Student: The target is a KTSC domain-containing protein from Mesorhizobium: MPVQKAAALEPERYTVYCADDRIEVSFWDIEQMKVRAGSNVCQFQSYTSYSNALNFAQKNFGGEGATCSC

The starting binder is an antibody Fv: VH: QVQLVESGGGVVQPGRSLRLSCAASGFTISDYNMHWVRQTPDRGLEWVAIILYSGGTPFYADSVKGRFTISRDNYKNTLYLQMNSLRAEDTAVYFCARLVVWKTSDDDPEYWGQGTLVTVSS VL: DIQMTQSPSTLSASVGDRVTITCRASQSISSYLAWYQQKPGKAPKLLIYKASNLDTGVPSRFSGSGSGTEFTLTISGLQPDDFVTYYCLQDKNLFTFGQGTKVEIK

Co-folded model of the target and the binder:
């Protein structure tokens, strides 16, 4: 019963996006993010927890609000 | 014409269960994110749950996780809130709502029902 | 968990006054804040979305500002129908209402 199978059954609910040239963490899917932030949206990584998604954004991009590009 | 009508509220004892219904007309409920929000005089408005148009696992406020379940019946165009293990602090008026908390246009306005009262009292 | 602190809880004012209601978030919510009005016995009504955008049909005396952690609702020239309760709502991550501000006639 590997941890990866149990973890894979929990949905990844939080995604790190580049939305309108800024890093944003959200539980909205990409189609809702395009309505929310405009059509220039791409995604990087998803997590089961908000805090882990924020940590990824911090370590890799300098956090939410950091500039990015799709 | 869009309308949301809640029903199923009433007086129940702590530890019991109750199911609220929200009948939607004028739009297809499965096309929208749908919410439950509750209100008491002393705590004001409190968001309870969301079910997403895309499906997937709903989200809940921490105060109701594990006890409440939001669901919908697309054939009946009806949203539900199953409330188990009710507590006194769950006493509130419960609203169903089609919230549009951020939008880029006026095409999808926000709608609320008029609420249904749930009283949890021994 | 994003917490919202709304102030004041109660505000006394006269018709024609300019009033300001404030919400503070426990962490940055960018501009993902809405303002609601609620009359007694009615469901809440959206006034402002994404911090500063008036919803359709909302009078121009209502305005919103702020980003990050500090947000304000301003009502310029209070009208009799404005002496009701106001709530902010963050929608950055899940949904959290402020505690509400009751605007009362002085």
């Amino acid at each position: 019963m590997p941890v990866q199978k149990a973890a894979a059954l929990e949905p990844e609910r939080y995604t790190v996006y580049c939305a309108d040239d800024r890093i944003e963490v959200s539980f909205w899917d990409i189609e809702q993010m395009k309505v929310r932030a405009g059509s220039n949206v791409c995604q990087f990584q998803s997590y089961t927890s908000y805090s882990n998604a924020l940590n990824f954004a911090q370590k890799n991009f300098g956090g939410e609000g950091a500039t990015c590009s799709c | 014409q869009v309308q949301l009508v809640e029903s199923g509220g009433g007086v129940v004892q702590p530890g019991r269960s109750l199911r609220l219904s929200c009948a939607a007309s004028g739009f297809t409920i499965s096309d929208y994110n749908m919410h439950w929000v509750r209100q008491t005089p002393d705590r004001g408005l409190e968001w309870v749950a969301i079910i997403l148009y895309s499906g997937g696992t709903p989200f809940y406020a921490d105060s109701v996780k594990g006890r409440f379940t939001i669901s919908r019946d697309n054939y009946k165009n009806t949203l539900y809130l199953q409330m188990n293990s009710l507590r006194a602090e769950d006493t509130a008026v419960y609203f169903c709502a089609r919230l549009v908390v951020w939008k880029t246009s006026d095409d999808d306005p926000e709608y609320w029902g008029q609420g249904t009262l749930v009283t949890v009292s021994s | 968990d994003i917490q919202m602190t709304q102030s004041p809880s109660t505000l006394s004012a006269s018709v024609g006054d300019r009033v300001t209601i404030t919400c503070r978030a426990s962490q940055s919510i960018s501009s993902y804040l809405a303002w609601y009005q609620q009359k007694p016995g009615k469901a809440p009504k959206l006034l402002i979305y994404k911090a500063s955008n008036l919803d359709t049909g909302v009078p121009s005396r209502f305005s919103g500002s702020g980003s990050g952690t500090e947000f304000t609702l301003t009502i310029s020239g209070l009208q009799p129908d404005d002496f009701v309760t106001y709530y902010c709502l963050q929608d950055k991550n899940l949904f959290t209402f402020g505690q509400g501000t009751k605007v009362e006639i002085k």

How does it sit?

Tutor: Every structure and outcome here is inferred from computation, not measured. H: and L: mark the heavy and light chains, each numbered sequentially; unprefixed residues are the target's.

H:Ile50, H:Phe59, L:Leu94 and L:Phe95 cover the aromatic pair Phe27 and Trp28. CDR-H2 hydrogen-bonds to Arg13 and Asp29, while L:Asp91 and L:Lys92 form salt bridges with Arg36 and Glu64, respectively.

Student: The first round is H:Lys103→Leu/L:Ser30→Tyr, in CDR-H3 and CDR-L1. Neither old residue has a steady contact. Predicted gain, loss, or wash?

Tutor: Gain, so this becomes the reference, the design that changes build on. L:Tyr30 rests against Arg22 and H:Leu103 grazes Val35. Burying more surface probably helps, though either change could be responsible.

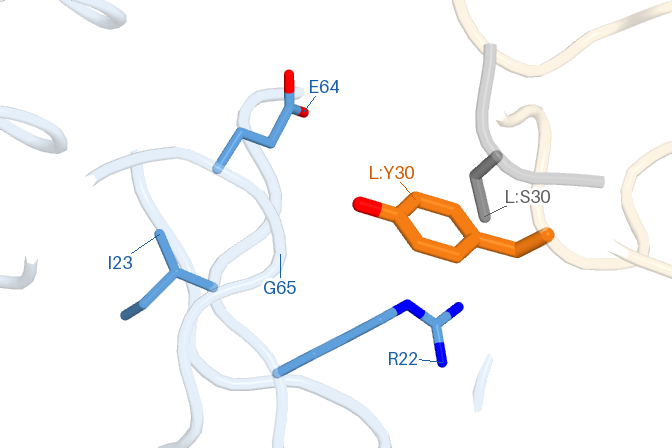
L:Ser30→Tyr near Arg22 and Glu64, with the old side chain gray, the new one orange and target residues blue. Here and below, any dashes link polar atoms that lie close in one sampled model; the text goes by what most predictions agree on, which may be fewer bonds.

Student: Label H:Pro58→Lys/H:Trp102→His as gain, loss, or neutral for predicted binding. The proline's backbone hydrogen-bonds to Arg13, and the tryptophan now lies against Trp28.

Tutor: Neutral, so the reference stays. H:Lys58 loses that bond and only brushes Glu12, but H:His102 still meets Trp28. Added packing by H:Leu52 and H:Leu103 may offset the losses.

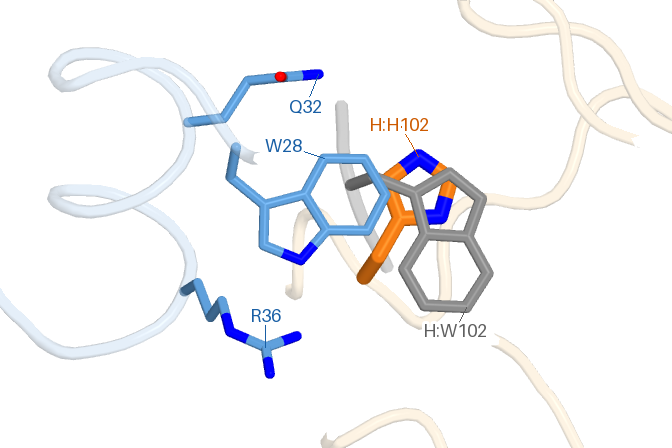
H:Trp102→His beside Trp28, Gln32 and Arg36.

Student: H:Asn33 in CDR-H1 skims Trp28 and Gln32; L:Lys50 in CDR-L2 leans on Arg36. Is H:Asn33→Met/L:Lys50→Tyr predicted to bind more tightly than the reference?

Tutor: No, far less tightly, and it is dropped. Bulkier side chains might crowd the interface, but the variant cannot be placed reliably, so no contacts explain the result.

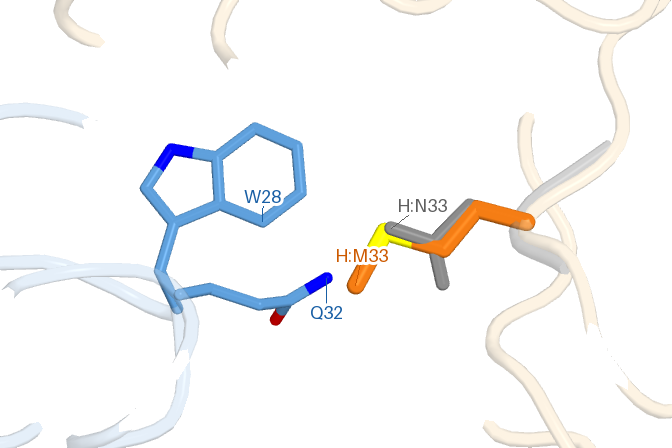
H:Asn33→Met laid onto the reference pose, near Trp28 and Gln32.

Student: How would L:Lys50→Gln/L:Asn93→Val alter the modelled interaction? It replaces the same lysine and a CDR-L3 asparagine touching Tyr50.

Tutor: It would weaken it. L:Gln50 hydrogen-bonds to the Arg36 backbone, but L:Val93 hardly reaches Tyr50, and L:Lys92 loses its bond to the Val25 backbone. Those losses may outweigh the new contacts.

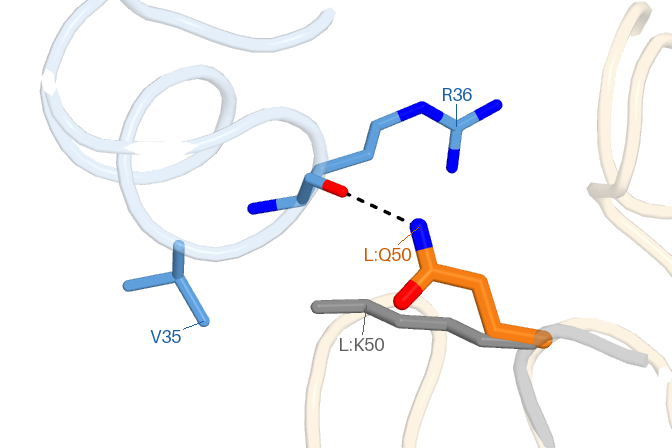
L:Lys50→Gln beside Val35 and Arg36.

Student: L:Leu94 sits against Phe27. After L:Lys50→Ala/L:Leu94→Phe, is the binder expected to attach better?

Tutor: No, less well. L:Phe94 still meets Phe27, while L:Ala50 lets go of Arg36. Three different replacements of this lysine accompany losses, suggesting its long side chain is useful, although none is tested alone.

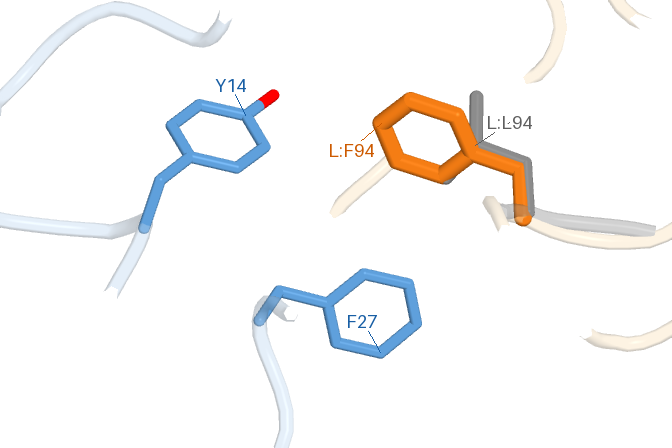
L:Leu94→Phe beside Tyr14 and Phe27.

Student: Quick check on L:Ser31→Arg/L:Asn93→His, where the serine has no steady partner and the asparagine touches Tyr50: predicted gain, loss, or wash?

Tutor: Gain, and it is the new reference. L:His93 contacts both Tyr14 and Tyr50, while L:Arg31 finds no lasting partner. A compact ring fitting against two tyrosines is a plausible reason, but the arginine could contribute.

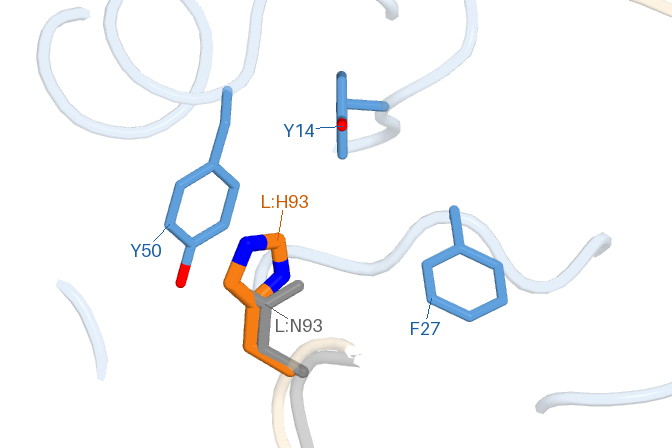
L:Asn93→His among Tyr14, Phe27 and Tyr50.

Student: H:Trp102 now touches Trp28 and Gln32. L:Tyr32 hydrogen-bonds to Glu24 and packs against it and Arg36. How would you label H:Trp102→Gln/L:Tyr32→Trp for predicted binding?

Tutor: Gain, and both changes carry forward. H:Gln102 stays against Trp28. L:Trp32 keeps the tyrosine's contacts and adds Ala37, L:Tyr30 gains a hydrogen bond to Asp20, and L:Lys92 bonds to the Val25 backbone. The indole may help by covering more surface while still donating a hydrogen bond.

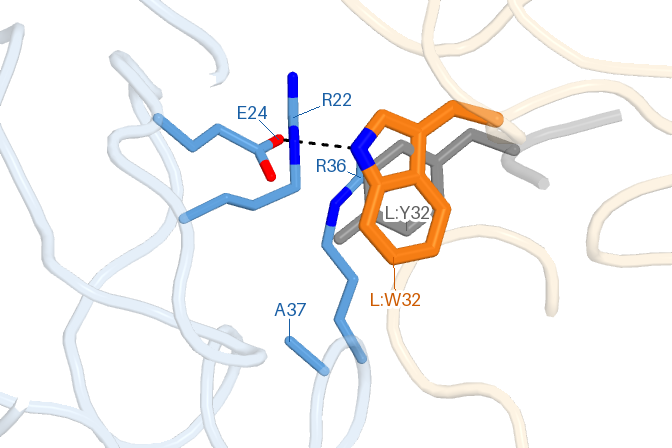
L:Tyr32→Trp with Arg22, Glu24, Arg36 and Ala37.

Student: H:Leu103 now rests on Gln32, and L:His93 on Tyr14 and Tyr50. Does H:Leu103→Thr/L:His93→Trp bind more tightly in the prediction?

Tutor: No, far less tightly. H:Thr103 only skims Val35 and Gly38, while L:Trp93 meets Ser26, Phe27 and Tyr50. The binder shifts, pulling H:Ile50 off Trp28 and H:Tyr53 off Asp29 and Gln32. The larger ring may be hard to accommodate.

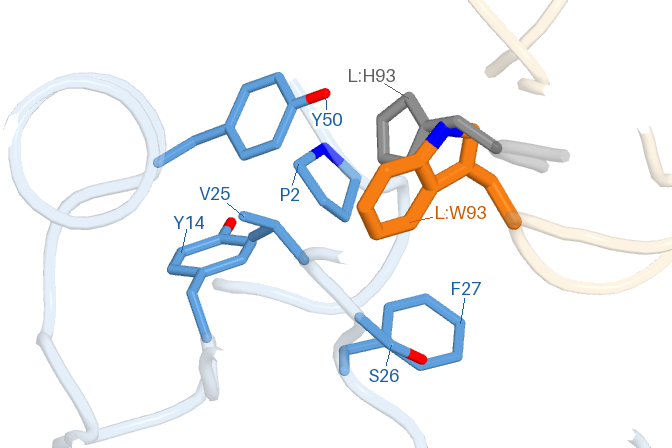
L:His93→Trp near Tyr14, Ser26, Phe27 and Tyr50.

Student: In CDR-H2, H:Gly55 has no stable contact and H:Thr57 lies against Arg13. What would H:Gly55→Glu/H:Thr57→Asn do to the computed interaction?

Tutor: It likely wouldn't change it, so the reference holds. H:Asn57 hydrogen-bonds to the Pro11 backbone and H:Lys65 pairs with Glu12, but H:Glu55 approaches the like-charged Glu10, and contacts with Arg13 disappear. These effects seem to cancel.

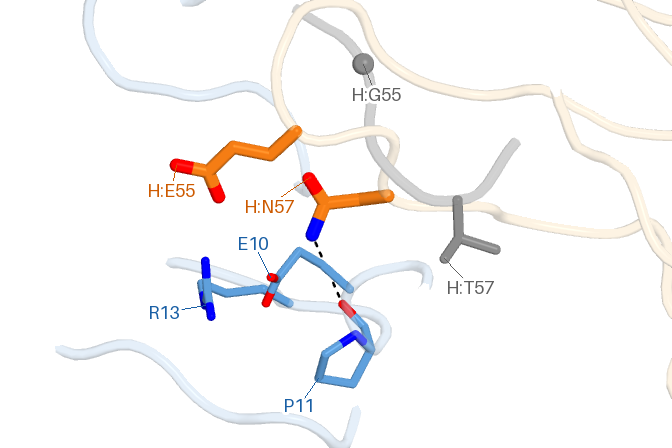
H:Gly55→Glu/H:Thr57→Asn near Glu10, Pro11 and Arg13.

Student: H:Val101 makes no steady contact, and L:His93 has its two tyrosines. After H:Val101→Thr/L:His93→Trp, is attachment predicted to improve?

Tutor: No, it worsens. H:Thr101 stays unengaged. L:Trp93 keeps both tyrosines and adds Ser26 and Phe27, yet CDR-H2 loses contacts with Arg13 and Tyr14. Again, extra bulk here appears to cost contacts elsewhere.

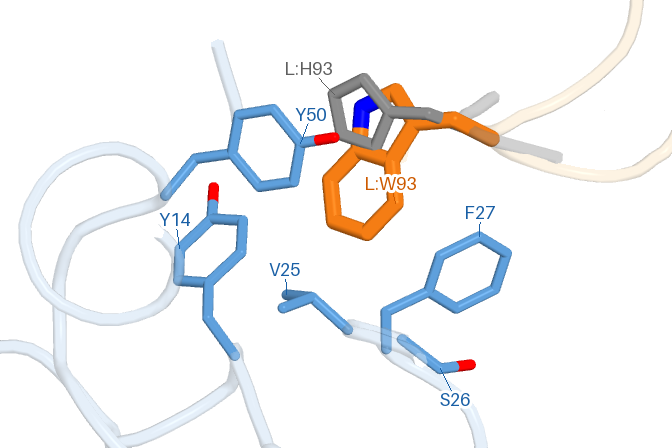
L:His93→Trp with Tyr14, Val25, Ser26, Phe27 and Tyr50.

Student: L:Tyr30 bonds to Asp20 and lies against Arg22, and in the current reference L:Arg31 forms a salt bridge with Asp20. Is L:Tyr30→Arg/L:Arg31→Ile a predicted gain, loss, or wash?

Tutor: Loss. L:Arg30 pairs with Glu24 but puts positive charge against Arg22, and L:Ile31 has no steady partner. Repulsion and the abandoned Asp20 are likely causes.

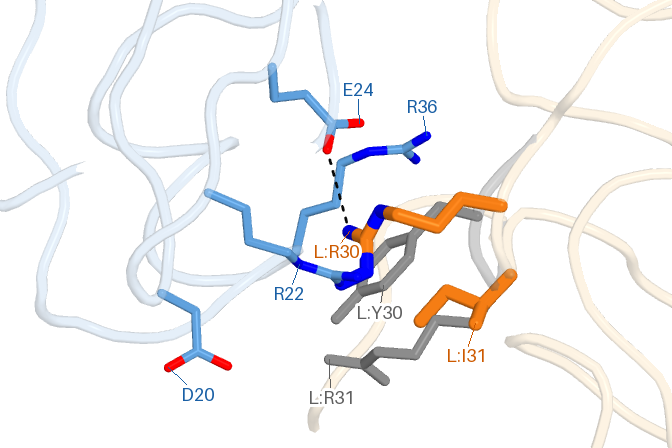
L:Tyr30→Arg/L:Arg31→Ile near Asp20, Arg22 and Glu24.

Student: H:Tyr53 hydrogen-bonds to Asp29 and touches Gln32; L:Arg31 pairs with Asp20. Classify the predicted effect of H:Tyr53→Phe/L:Arg31→Lys on binding.

Tutor: Neutral, and it is not adopted. H:Phe53 retains Gln32, and L:Lys31 keeps the salt bridge. The hydroxyl looks dispensable, and either positive residue seems to serve.

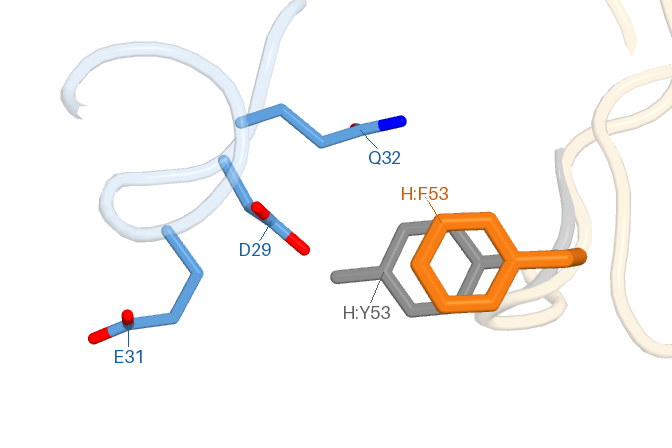
H:Tyr53→Phe beside Asp29, Glu31 and Gln32.

Student: H:Tyr53→Ala/L:His93→Asp removes the ring on Gln32 and the ring on Tyr14 and Tyr50. Is it expected to bind more tightly than the reference?

Tutor: No, less tightly. H:Ala53 loses touch with the target, and L:Asp93 trades its packing for a hydrogen bond to Tyr14. Lost ring surface probably matters, at either position or both.

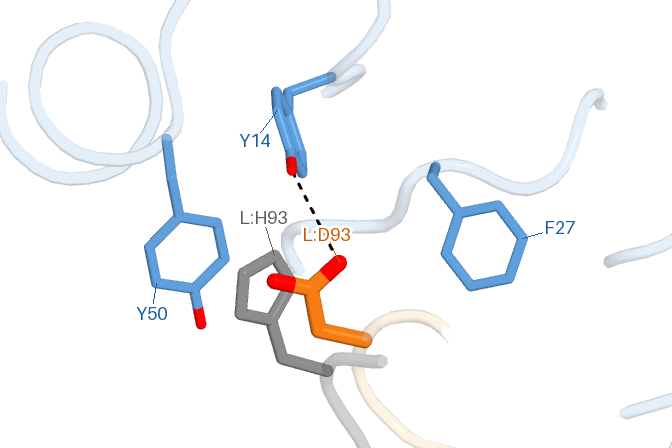
L:His93→Asp among Tyr14, Phe27 and Tyr50.

Student: L:Trp32 covers Glu24, Arg36 and Ala37, and L:His93 the two tyrosines. How would restoring the starting residues, L:Trp32→Tyr/L:His93→Asn, affect the modelled interaction?

Tutor: It would weaken it. L:Tyr32 hydrogen-bonds to Arg22 and Glu24 but misses Ala37, and L:Asn93 keeps only Tyr50. This supports the tryptophan and histidine as a pair, perhaps through their broader packing.

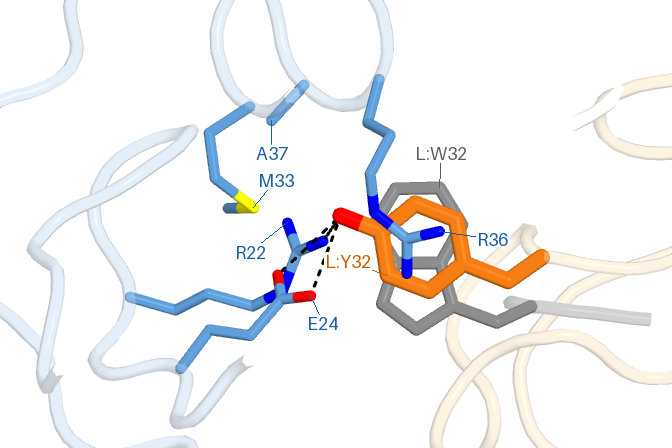
L:Trp32→Tyr near Arg22, Glu24, Arg36 and Ala37.

Student: H:Ile50 touches Trp28, and L:Tyr30 engages Asp20 and Arg22. After H:Ile50→Leu/L:Tyr30→Phe, is the binder predicted to attach better?

Tutor: No, about as before, so the reference stands. H:Leu50 meets Phe27 instead, and L:Phe30 stays on Arg22 without the Asp20 bond. The ring seems more important than its hydroxyl.

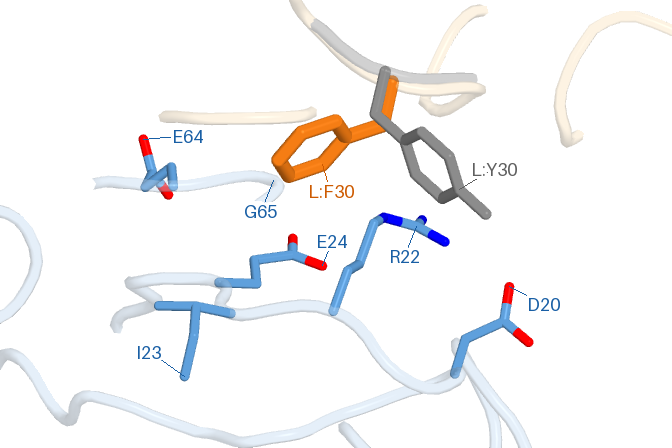
L:Tyr30→Phe near Asp20, Arg22 and Glu24.

Student: L:Tyr30→Trp/L:Trp32→Ala enlarges the ring on Arg22 and removes the one over Glu24, Arg36 and Ala37. Predicted gain, loss, or wash?

Tutor: A large loss. L:Trp30 spreads across Arg22, Glu24, Glu64 and Gly65, but L:Ala32 merely grazes Arg36, and L:Lys92 loses its bond to Tyr50. Extra surface nearby apparently cannot replace the missing ring.

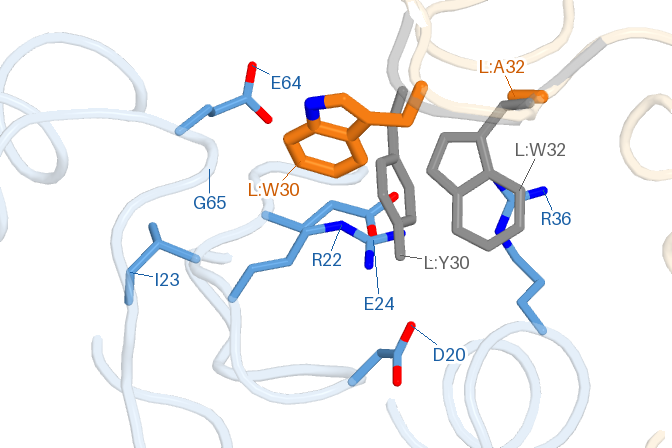
L:Tyr30→Trp/L:Trp32→Ala with Arg22, Glu24, Arg36 and Glu64.

Student: Which design comes out best?

Tutor: The one from round seven, carrying H:Trp102→Gln/H:Lys103→Leu/L:Ser30→Tyr/L:Ser31→Arg/L:Tyr32→Trp/L:Asn93→His. It is predicted to bind far better than the start, with a confidently modelled interface.

Its sequence is: VH: QVQLVESGGGVVQPGRSLRLSCAASGFTISDYNMHWVRQTPDRGLEWVAIILYSGGTPFYADSVKGRFTISRDNYKNTLYLQMNSLRAEDTAVYFCARLVVQLTSDDDPEYWGQGTLVTVSS VL: DIQMTQSPSTLSASVGDRVTITCRASQSIYRWLAWYQQKPGKAPKLLIYKASNLDTGVPSRFSGSGSGTEFTLTISGLQPDDFVTYYCLQDKHLFTFGQGTKVEIK

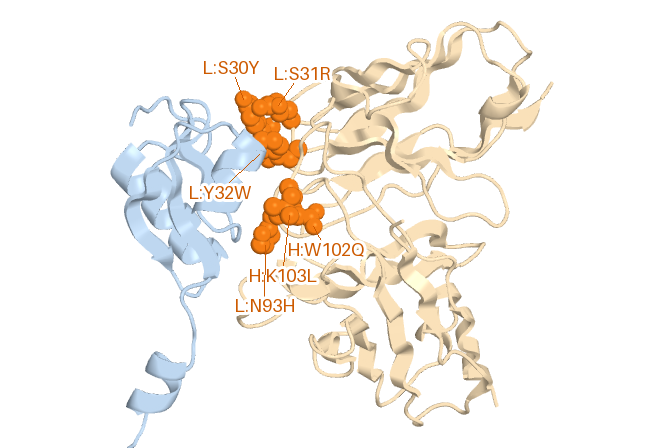
The final complex, with the target pale blue, the binder pale orange and side chains that differ from the start as orange spheres.

Student: What does this target want from a binder?

Tutor: Changes come in pairs, so preferences at single positions are inferences. The predictions favor a large aromatic at L:32 over Glu24 and Arg36, a ring at L:30 against Arg22, a positive residue at L:31 for Asp20, and a compact histidine at L:93 against Tyr14 and Tyr50. They also favor keeping L:Lys50 on Arg36 and a ring at H:53 on Gln32, which H:Leu103 also touches. H:102 need not be large.

The best design retains the hydrophobic cover over Phe27 and Trp28, the CDR-H2 contacts with Arg13, and the salt bridges from L:Asp91 and L:Lys92, though those two residues are never varied.

The predictions argue against alanine at L:32 or H:53, tryptophan or aspartate at L:93, positive charge at L:30, and combining H:Met33 with L:Tyr50. Added contacts seem to help only when the rest of the interface stays seated.